Fitting a nanobody to a heavy-metal-associated domain

The chemical problem at this site was to cover a patch of nonpolar side chains on two helices while accommodating the acidic groups around it. Burying nonpolar surface generally favors association, but burying a carboxylate without a polar partner is costly. The target was a heavy-metal-associated domain-containing protein from Xanthomonadaceae, and the binder was a nanobody.

Target sequence: MEFHVRASRPLPPLAIIEDALLAFDPASVVDLDLVQGLRVNAAIDAAQLVELLNGVGGHVLPDEVEQQPSVCCGGCSG

Starting nanobody: QVQLQESGGGLVQPGGSLRLSCAASGFTDSNYVDSWVRQAPGEGREWVSVISWSRGAIYYVDSVKGRFTIARDNVKNTLYLLMDSLKSDDTAVYYCAKLDISSRGGLRQYWGQGTQVTVSS

The two are predicted to dock like this:
């Protein structure tokens, strides 16, 4: 799943966030984008991502985490 | 029972040193992010230093860089904060925090009860 986090308050350093995510999901990918904010691709729920970020010093609200659409083949209008 | 117990706080003069310890018990072998967090009277919590298990990344808030050192002893399950060149602004209750990370969807933050550090002449 892919998420964009646009926190209203400063986030912890990317290196700390990356290490925590890698402990949770060794295949996770994270970076910081000037427009989209923190971008996370990992096997994690939105609620868990909020808990993880706040557990390392973040002040992230659930409303600030946007799960990105995935390509869907079943049940799609296409 | 999961427990974190801080010790080593006290009253110290400016320029002095303290070593805080956080003994952890009841934790299984899993991935943790360990932190020292402080709270001064009338202020919010501030993450002072963070260390991750997986890759050994270490963070210090700018106000303590070069003065504080975080370390852990995985054999004793003990986290340390070595504080040198203490200033009055460092006066706070210091908490040990542990973020338990499990690939089976486990995320849980544990807190100790805190130890008071007072820097006063």
């Amino acid at each position: 799943m892919e998420f964009h986090v646009r926190a209203s308050r400063p986030l912890p350093p990317l290196a700390i966030i990356e290490d925590a995510l890698l402990a949770f999901d060794p295949a996770s990918v994270v970076d910081l984008d000037l427009v989209q904010g923190l971008r996370v691709n990992a096997a994690i729920d939105a609620a868990q991502l909020v808990e993880l970020l706040n557990g390392v010093g973040g002040h992230v609200l659930p409303d600030e985490v946007e799960q990105q659409p995935s390509v869907c083949c079943g049940g799609c209008s296409g | 029972q999961v427990q974190l117990q801080e010790s080593g706080g006290g009253l110290v003069q400016p320029g002095g040193s303290l070593r805080l310890s956080c003994a952890a018990s009841g934790f299984t072998d899993s991935n943790y992010v360990d932190s020292w967090v402080r709270q001064a009277p009338g202020e919010g919590r501030e993450w002072v230093s963070v260390i991750s298990w997986s890759r050994g990344a270490i963070y210090y808030v700018d106000s303590v860089k070069g003065r504080f050192t975080i370390a852990r002893d995985n054999v004793k399950n003990t986290l340390y904060l070595l504080m040198d060149s203490l200033k009055s602004d460092d006066t706070a209750v210091y908490y040990c925090a542990k973020l338990d990370i499990s690939s089976r969807g486990g995320l849980r933050q544990y807190w100790g009860q805190g130890t008071q550090v007072t820097v006063s002449s």

All structures and binding outcomes here were computational predictions, and none was measured. Numbering is sequential along each chain and follows no antibody scheme. Mutated residues always belong to the binder, and the residues they touch belong to the target.

Trial 1 made Arg55Val in CDR2 and Ile101Val in CDR3 of the starting design. Arg55 had formed a salt bridge with target Asp19 and touched Leu22, while Ile101 covered Ala20, Ala23 and Phe24. The pair was predicted to be tolerated, without a gain, so the start remained the current lead. Val55 made no lasting contact, and Val101 kept both alanines and formed a backbone hydrogen bond with Phe24. A new hydrogen bond from binder Ser54 to Asp19 may have offset the missing salt bridge.

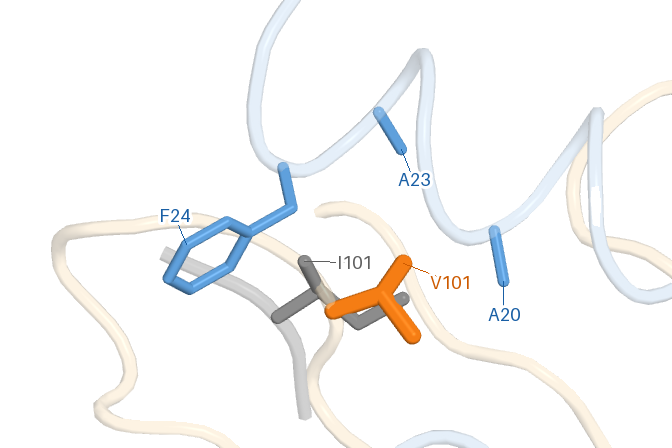
Ile101Val is shown with the old side chain gray, the new one orange, and target Ala20, Ala23 and Phe24 blue. In every panel, a dashed line is a polar contact in that particular model; the description keeps to bonds found in a majority of the models.

Trial 2 introduced Ser103Ala and Gly106Ser at two CDR3 positions that only grazed target Phe24. Predicted binding was about unchanged, and neither mutation was kept. Both replacements stayed at the fringe of the interface, which probably explained their small effect.

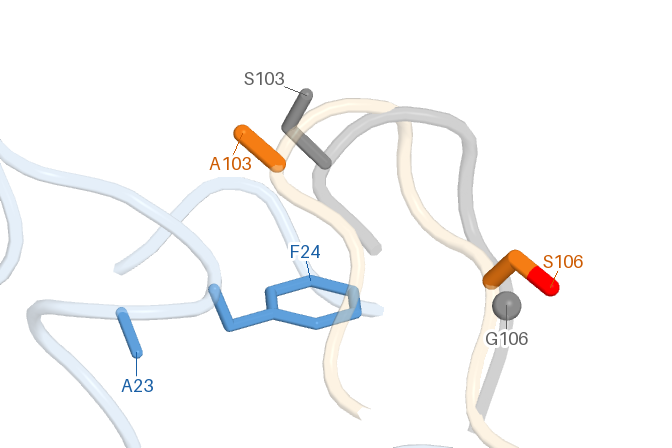
Gly106Ser and Ser103Ala are shown with target Ala23 and Phe24.

Trial 3 combined Ala57Gly, Tyr59Asp, Ile101Val and Ser103Gly. In CDR2, Ala57 had rested on target Asp19 and Tyr59 on Pro13 and Ile16, while the other two lay by Phe24. The predicted loss was large, and the binder could not be placed reliably. Since Ile101Val had been tolerated earlier, a likelier cause was swapping an aromatic ring for a carboxylate beside nonpolar residues.

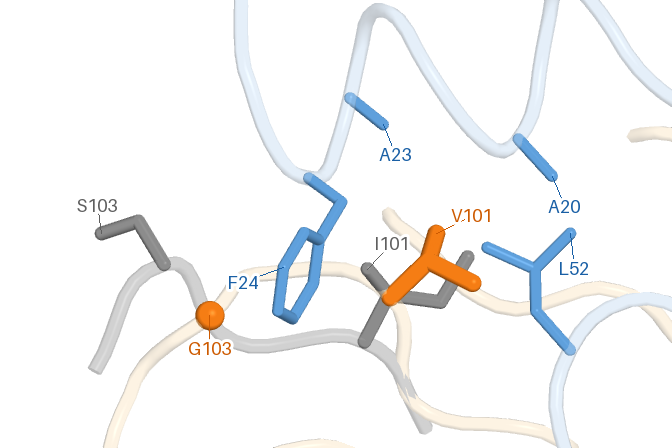
Ile101Val and Ser103Gly appear with target Ala20, Ala23, Phe24 and Leu52.

Trial 4 tested Asn31Phe, Val33Phe, Leu99Trp and Ser102Asn. Val33 in CDR1 had touched target Ala20 and Val56, Leu99 in CDR3 lay against Gly55, and the others were peripheral. The set was predicted to be damaging. Phe33 and Trp99 kept those partners, with Phe33 adding Asp19, but binder Trp47 left Val56 and binder Gly105 lost its hydrogen bond to Gln48. The larger rings may have pushed neighboring surfaces apart.

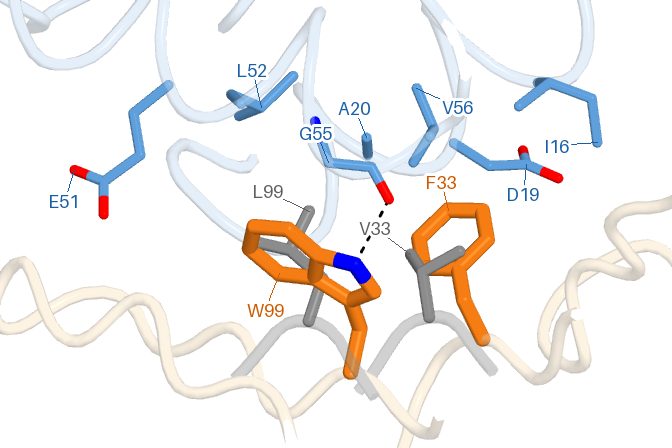
Val33Phe and Leu99Trp are drawn with target residues including Asp19, Ala20, Gly55 and Val56.

Trial 5 paired Ser35Thr, at a CDR1 position skimming target Gly55, with Tyr59Arg, which replaced the ring covering Pro13 and Ile16. A large predicted loss followed, with no dependable model of the complex. A charge at position 59 again seemed a poor match for that nonpolar patch, although Thr35 could have contributed.

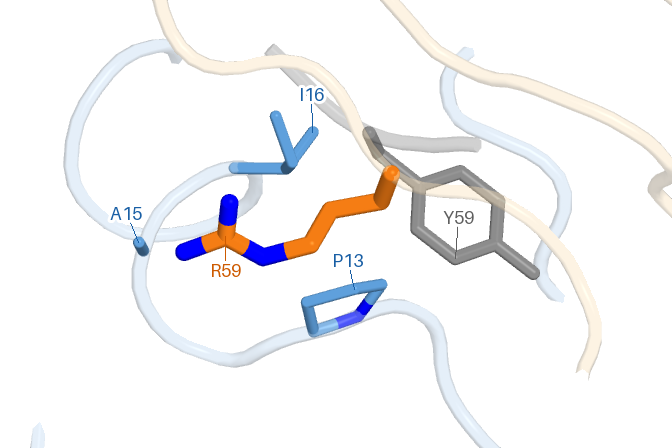
Tyr59Arg is shown beside target Pro13, Ala15 and Ile16.

Trial 6 made Arg55Gly, Ala57Val, Ile58Glu and Gln109Arg. Arg55 and Ala57 had both met target Asp19, Ile58 brushed Ile16, and Gln109 lay on target Gly55. The result was a predicted loss. Binder positions 55 and 58 held no contact, Val57 reached Ala15 and Ile16, and Arg109 hydrogen-bonded to the Asn54 backbone. CDR3 also gave up contacts with Phe24 and Gln48, which may have outweighed the additions.

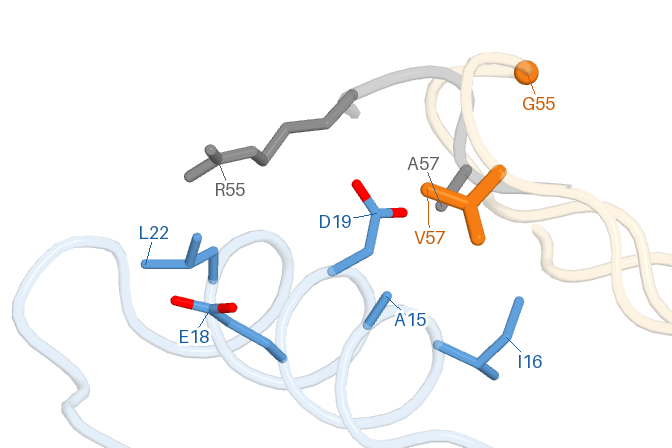
Ala57Val and Arg55Gly appear with target Ala15, Ile16, Glu18, Asp19 and Leu22.

Trial 7 combined Trp53Ala, Arg104Tyr, Gly106Ser and Leu107Ile. Trp53 and Arg104 had no stable partners, Gly106 grazed target Phe24, and Leu107 sat among Phe24, Gln48, Glu51 and Leu52. The set was predicted to be advantageous, and all four mutations entered the current lead. Tyr104 lay against Asp25, Pro26 and Ala43, hydrogen-bonded to Asp25 and paired its backbone with that of Phe24. Binder Ser103 gained a hydrogen bond to the Ala23 backbone. Ile107 kept the leucine's partners, while Ala53 and Ser106 had none. Tyrosine plausibly suited these target loops by offering both a flat ring and a polar group, though this trial did not isolate it.

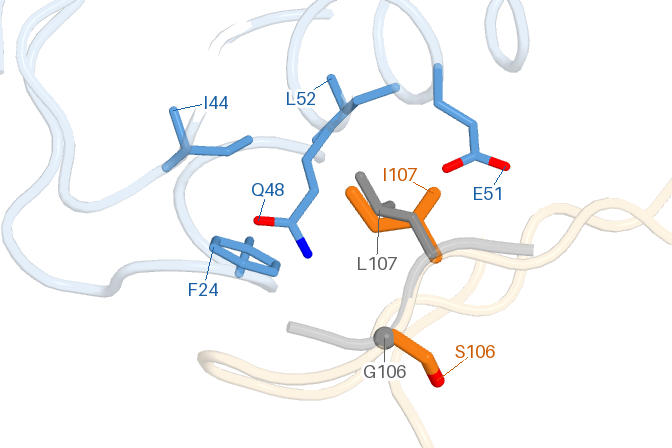
Leu107Ile and Gly106Ser are shown with target Phe24, Ile44, Gln48, Glu51 and Leu52.

Trial 8 introduced Ser52Thr and Ser54Ile in CDR2. Ser52 had hydrogen-bonded to target Asp19, which Ser54 scarcely reached. This gave a predicted gain, and both mutations joined the current lead. Thr52 preserved the hydrogen bond and also touched Ile16, while Ile54 settled against Asp19 and Leu22. Together they probably buried more nonpolar surface while leaving the carboxylate its hydroxyl partner.

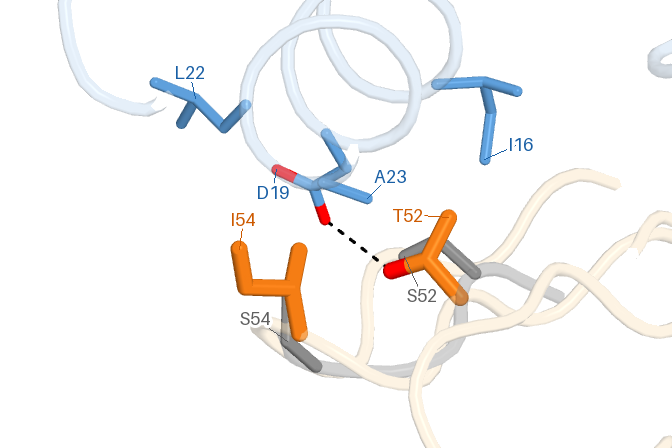
Ser52Thr and Ser54Ile are drawn with target Ile16, Asp19, Leu22 and Ala23.

Trial 9 tested Ile54Gly, Ala57Tyr, Ser103Pro and Tyr104Gly. In the current lead, these positions met target Asp19 and Leu22, Ala15, the Ala23 backbone, and the Asp25 loop, respectively. The combination was predicted to be damaging. Tyr57 touched Ala15 and Asp19, but Gly54 lost contact, Gly104 retained only the backbone bond, and binder Arg55 lost salt bridges to Glu18 and Asp19. Pro103, which cannot donate a hydrogen bond, no longer bonded to Ala23. The damage was probably shared.

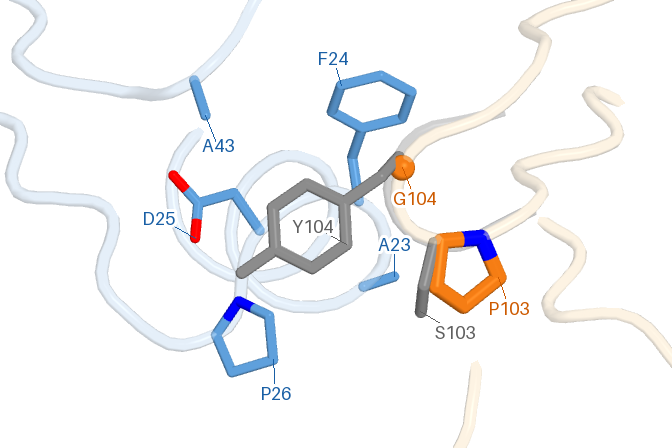
Tyr104Gly and Ser103Pro appear with target Ala23, Phe24, Asp25, Pro26 and Ala43.

Trial 10 paired Asn31Arg with Tyr104Gly. Asn31 had touched target Ala23, and Tyr104 spanned Phe24, Asp25, Pro26 and Ala43. The outcome was a predicted loss. Arg31 still reached Ala23, whereas Gly104 held nothing, pointing to the missing tyrosine as the likelier cause.

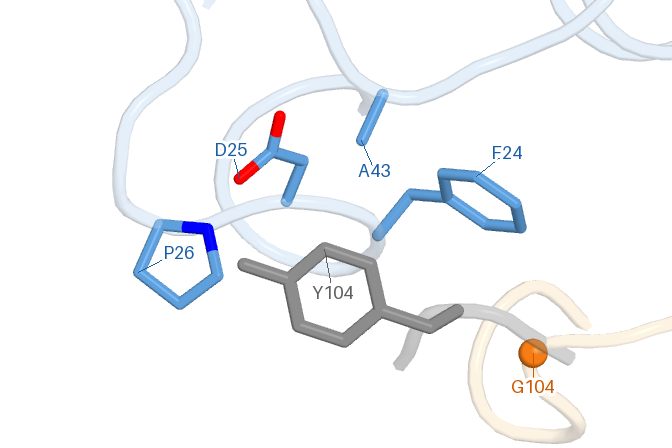
Tyr104Gly is shown with target Phe24, Asp25, Pro26 and Ala43.

Trial 11 made Thr52Ser, Ile54Gly, Ser103Pro and Ile107Leu. The first three had lined the target helix from Ile16 to Ala23, and Ile107 sat between Phe24 and the other helix. These changes were predicted to be severely damaging. Ser52 kept its Asp19 bond but left Ile16, Gly54 disengaged, Pro103 lost the Ala23 bond, and Leu107 dropped Glu51. Retaining Tyr104 apparently could not compensate for so much lost contact.

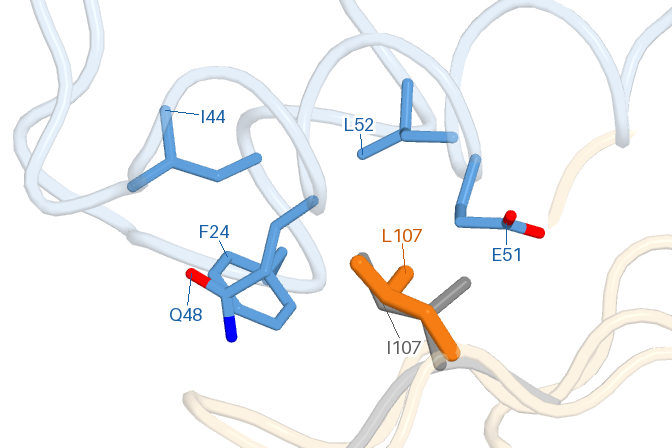
Ile107Leu is drawn among target Phe24, Ile44, Gln48, Glu51 and Leu52.

Trial 12 combined Thr52Arg, Tyr59Met, Ser103Tyr and Gly105Ser. Thr52, Ser103 and Gly105 had hydrogen-bonded to target Asp19, Ala23 and Gln48, respectively, and Tyr59 covered Pro13 and Ile16. The predicted loss was large, leaving no trustworthy geometry to inspect. Arginine can pair with aspartate, but it may have been too bulky for the space threonine occupied.

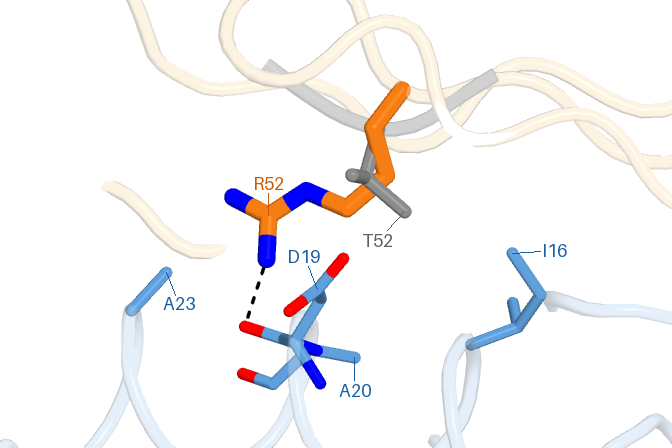
Thr52Arg appears with target Ile16, Asp19, Ala20 and Ala23.

Trial 13 introduced Tyr59Phe and Tyr104Arg, changing the ring on target Pro13 and Ile16 and the ring on the Asp25 loop. The pair was predicted to be damaging. Phe59 kept both partners, but Arg104 found no lasting contact despite the nearby acid, and CDR2 slipped off Leu22. This suggested that the fit of tyrosine at 104 mattered more than a complementary charge.

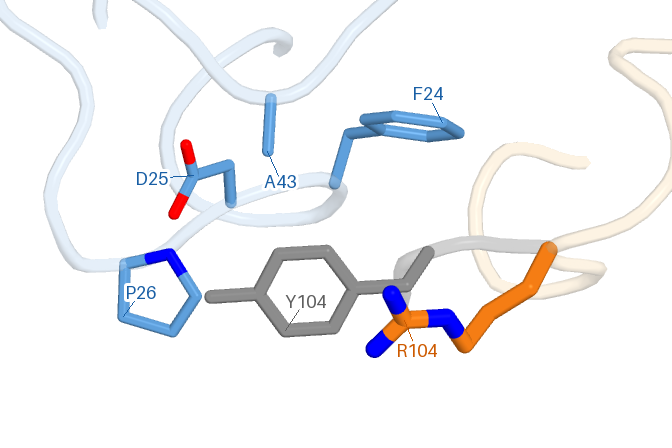
Tyr104Arg is shown with target Phe24, Asp25, Pro26 and Ala43.

Trial 14 tested Ser35Leu, Arg55Phe, Ala57Phe and Ser102Leu. Arg55 had formed salt bridges with target Glu18 and Asp19, Ala57 touched Ala15, and both serines made only glancing contact. A large predicted loss resulted, with no reliable placement. Removing Arg55 had been tolerated in trial 1, so crowding by the larger nonpolar groups may have mattered as well as the lost charge.

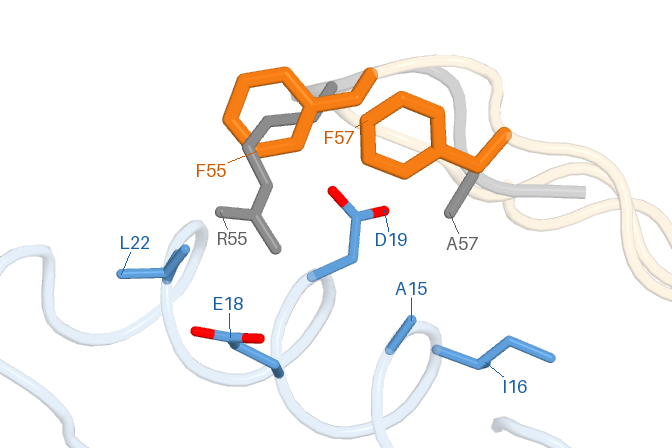
Arg55Phe and Ala57Phe are drawn with target Ala15, Ile16, Glu18, Asp19 and Leu22.

Trial 15 made Val50Leu, Thr52Tyr, Tyr104Trp and Ile107Gly. Val50 and Thr52 had shared target Ile16, while Tyr104 and Ile107 both engaged Phe24 and its surroundings. The set was predicted to be strongly damaging, and the modelled complex was too uncertain to explain why. Crowding near Ile16 and a cavity at binder position 107 were both plausible.

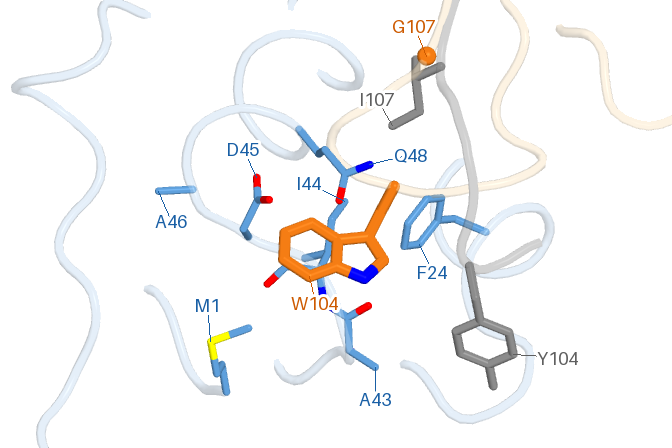
Tyr104Trp and Ile107Gly are overlaid on the earlier design's pose, near target residues including Phe24, Ala43, Ile44 and Gln48.

Trial 16 combined Ser103Gly, Tyr104Gly, Gly105Lys and Ile107Leu in the CDR3 stretch that had hydrogen-bonded to target Ala23, Phe24, Asp25 and Gln48. This brought a predicted loss. Leu107 retained the isoleucine's partners, but positions 103 to 105 merely brushed the target. The loss of their hydrogen bonds and the ring was the likely reason.

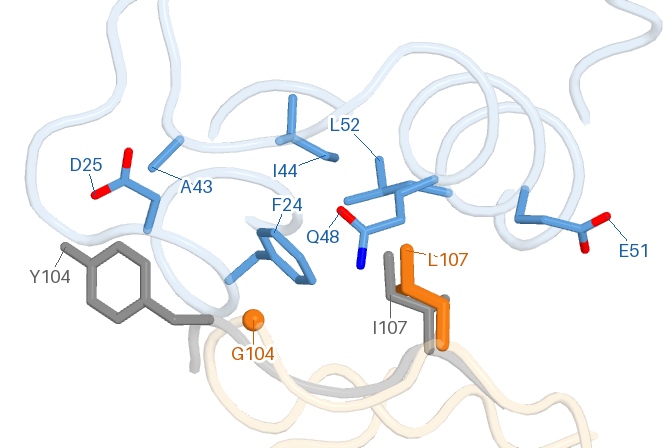
Ile107Leu and Tyr104Gly appear with target residues including Phe24, Asp25, Gln48 and Leu52.

Trial 17 introduced Thr52Ser, Gly56Ile, Tyr59Leu and Gly105Arg. Thr52 had bonded to target Asp19, which Gly56 grazed, Tyr59 covered Pro13 and Ile16, and the Gly105 backbone bonded to Gln48. The predicted loss was large, and no credible binding arrangement emerged. Glycine permits turns that other residues resist, so replacing two may have distorted the binder's loops.

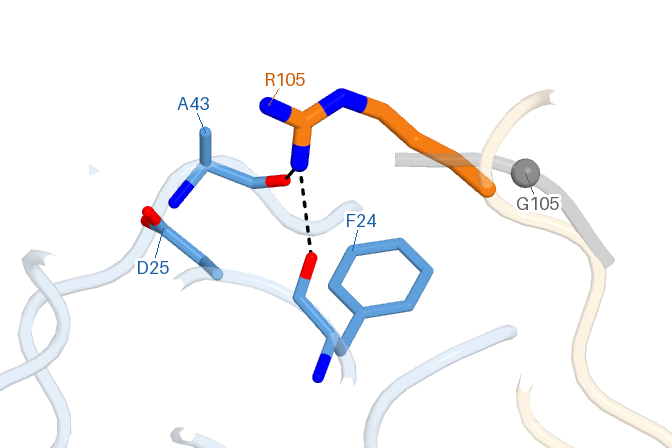
Gly105Arg is shown with target Phe24, Asp25 and Ala43.

Trial 18 paired Tyr104Gly, at the target's Asp25 loop, with Ile107Leu, at the patch around Phe24 and Leu52. They were predicted to be severely damaging. Leu107 kept the same partners, Gly104 only skimmed Phe24, and binder Val33, Val50 and Ile54 lost Ala20, Ile16 and Asp19, respectively, suggesting a wider shift. The contacts did not explain why this fared worse than trial 16, which included both mutations.

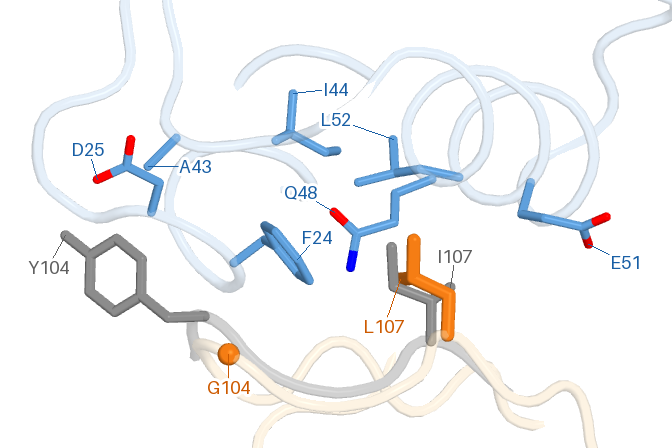
Ile107Leu and Tyr104Gly are drawn with target residues including Phe24, Asp25, Ala43 and Glu51.

Trial 19 tested Ser103Ala and Tyr104Gly, replacing the residues that held the target's Ala23 backbone and Asp25 loop. The result was a predicted loss. Neither replacement maintained contact, and binder Val33, Val50 and Ile54 again lost partners. Ser103Ala had been tolerated before the serine gained its hydrogen bond, so either mutation could have contributed here.

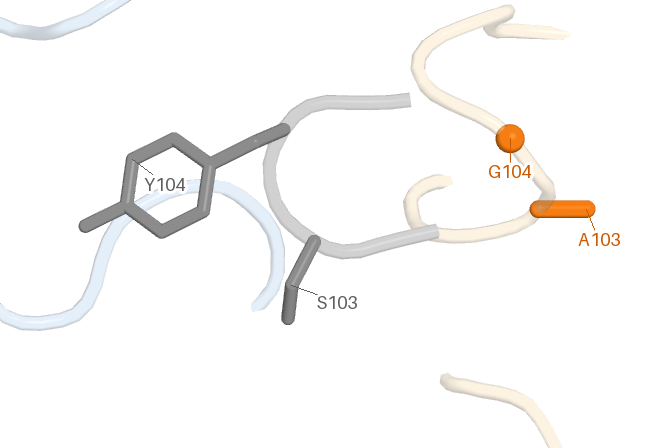
Tyr104Gly and Ser103Ala are shown with the old binder overlaid on the new pose and no target residue within drawing range.

The best design overall came from trial 8 and carried Ser52Thr, Trp53Ala, Ser54Ile, Arg104Tyr, Gly106Ser and Leu107Ile. It showed a large predicted gain over the start, with moderate confidence in the modelled interface.

Final nanobody: QVQLQESGGGLVQPGGSLRLSCAASGFTDSNYVDSWVRQAPGEGREWVSVITAIRGAIYYVDSVKGRFTIARDNVKNTLYLLMDSLKSDDTAVYYCAKLDISSYGSIRQYWGQGTQVTVSS

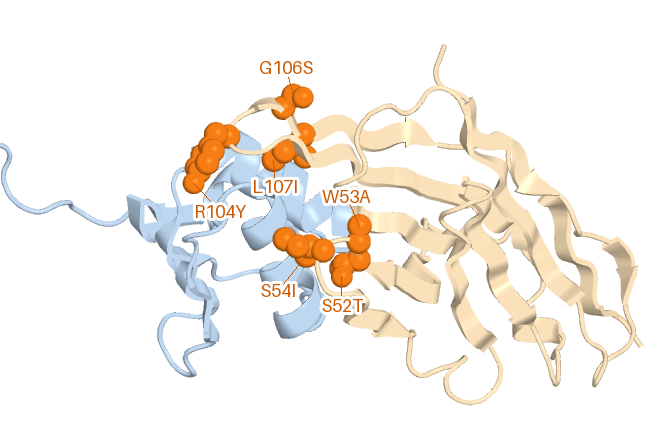
The final complex is shown with the target pale blue, the binder pale orange, and side chains that differ from the start as orange spheres.

Along the target's Ile16 to Phe24 helix, the predictions favored a small hydroxyl-bearing residue at binder position 52 for Asp19, with threonine there and isoleucine at 54 adding nonpolar contact. Binder Arg55 supplied salt bridges, though its removal was once tolerated. An aromatic ring at 59 suited target Pro13 and Ile16, and compact aliphatic residues at binder positions 33, 50 and 101 completed the packing.

In CDR3, the predictions favored tyrosine at 104 against target Asp25, Pro26 and Ala43, flanked by hydrogen-bonding Ser103 and Gly105, with a branched nonpolar residue at 107 over target Phe24 and Leu52. They disfavored designs that gave up Tyr104, put a charge at 59, stripped 54 or 107 to glycine, or added bulky groups at 33 or 52. Because every trial changed several residues, these preferences were inferred from combinations.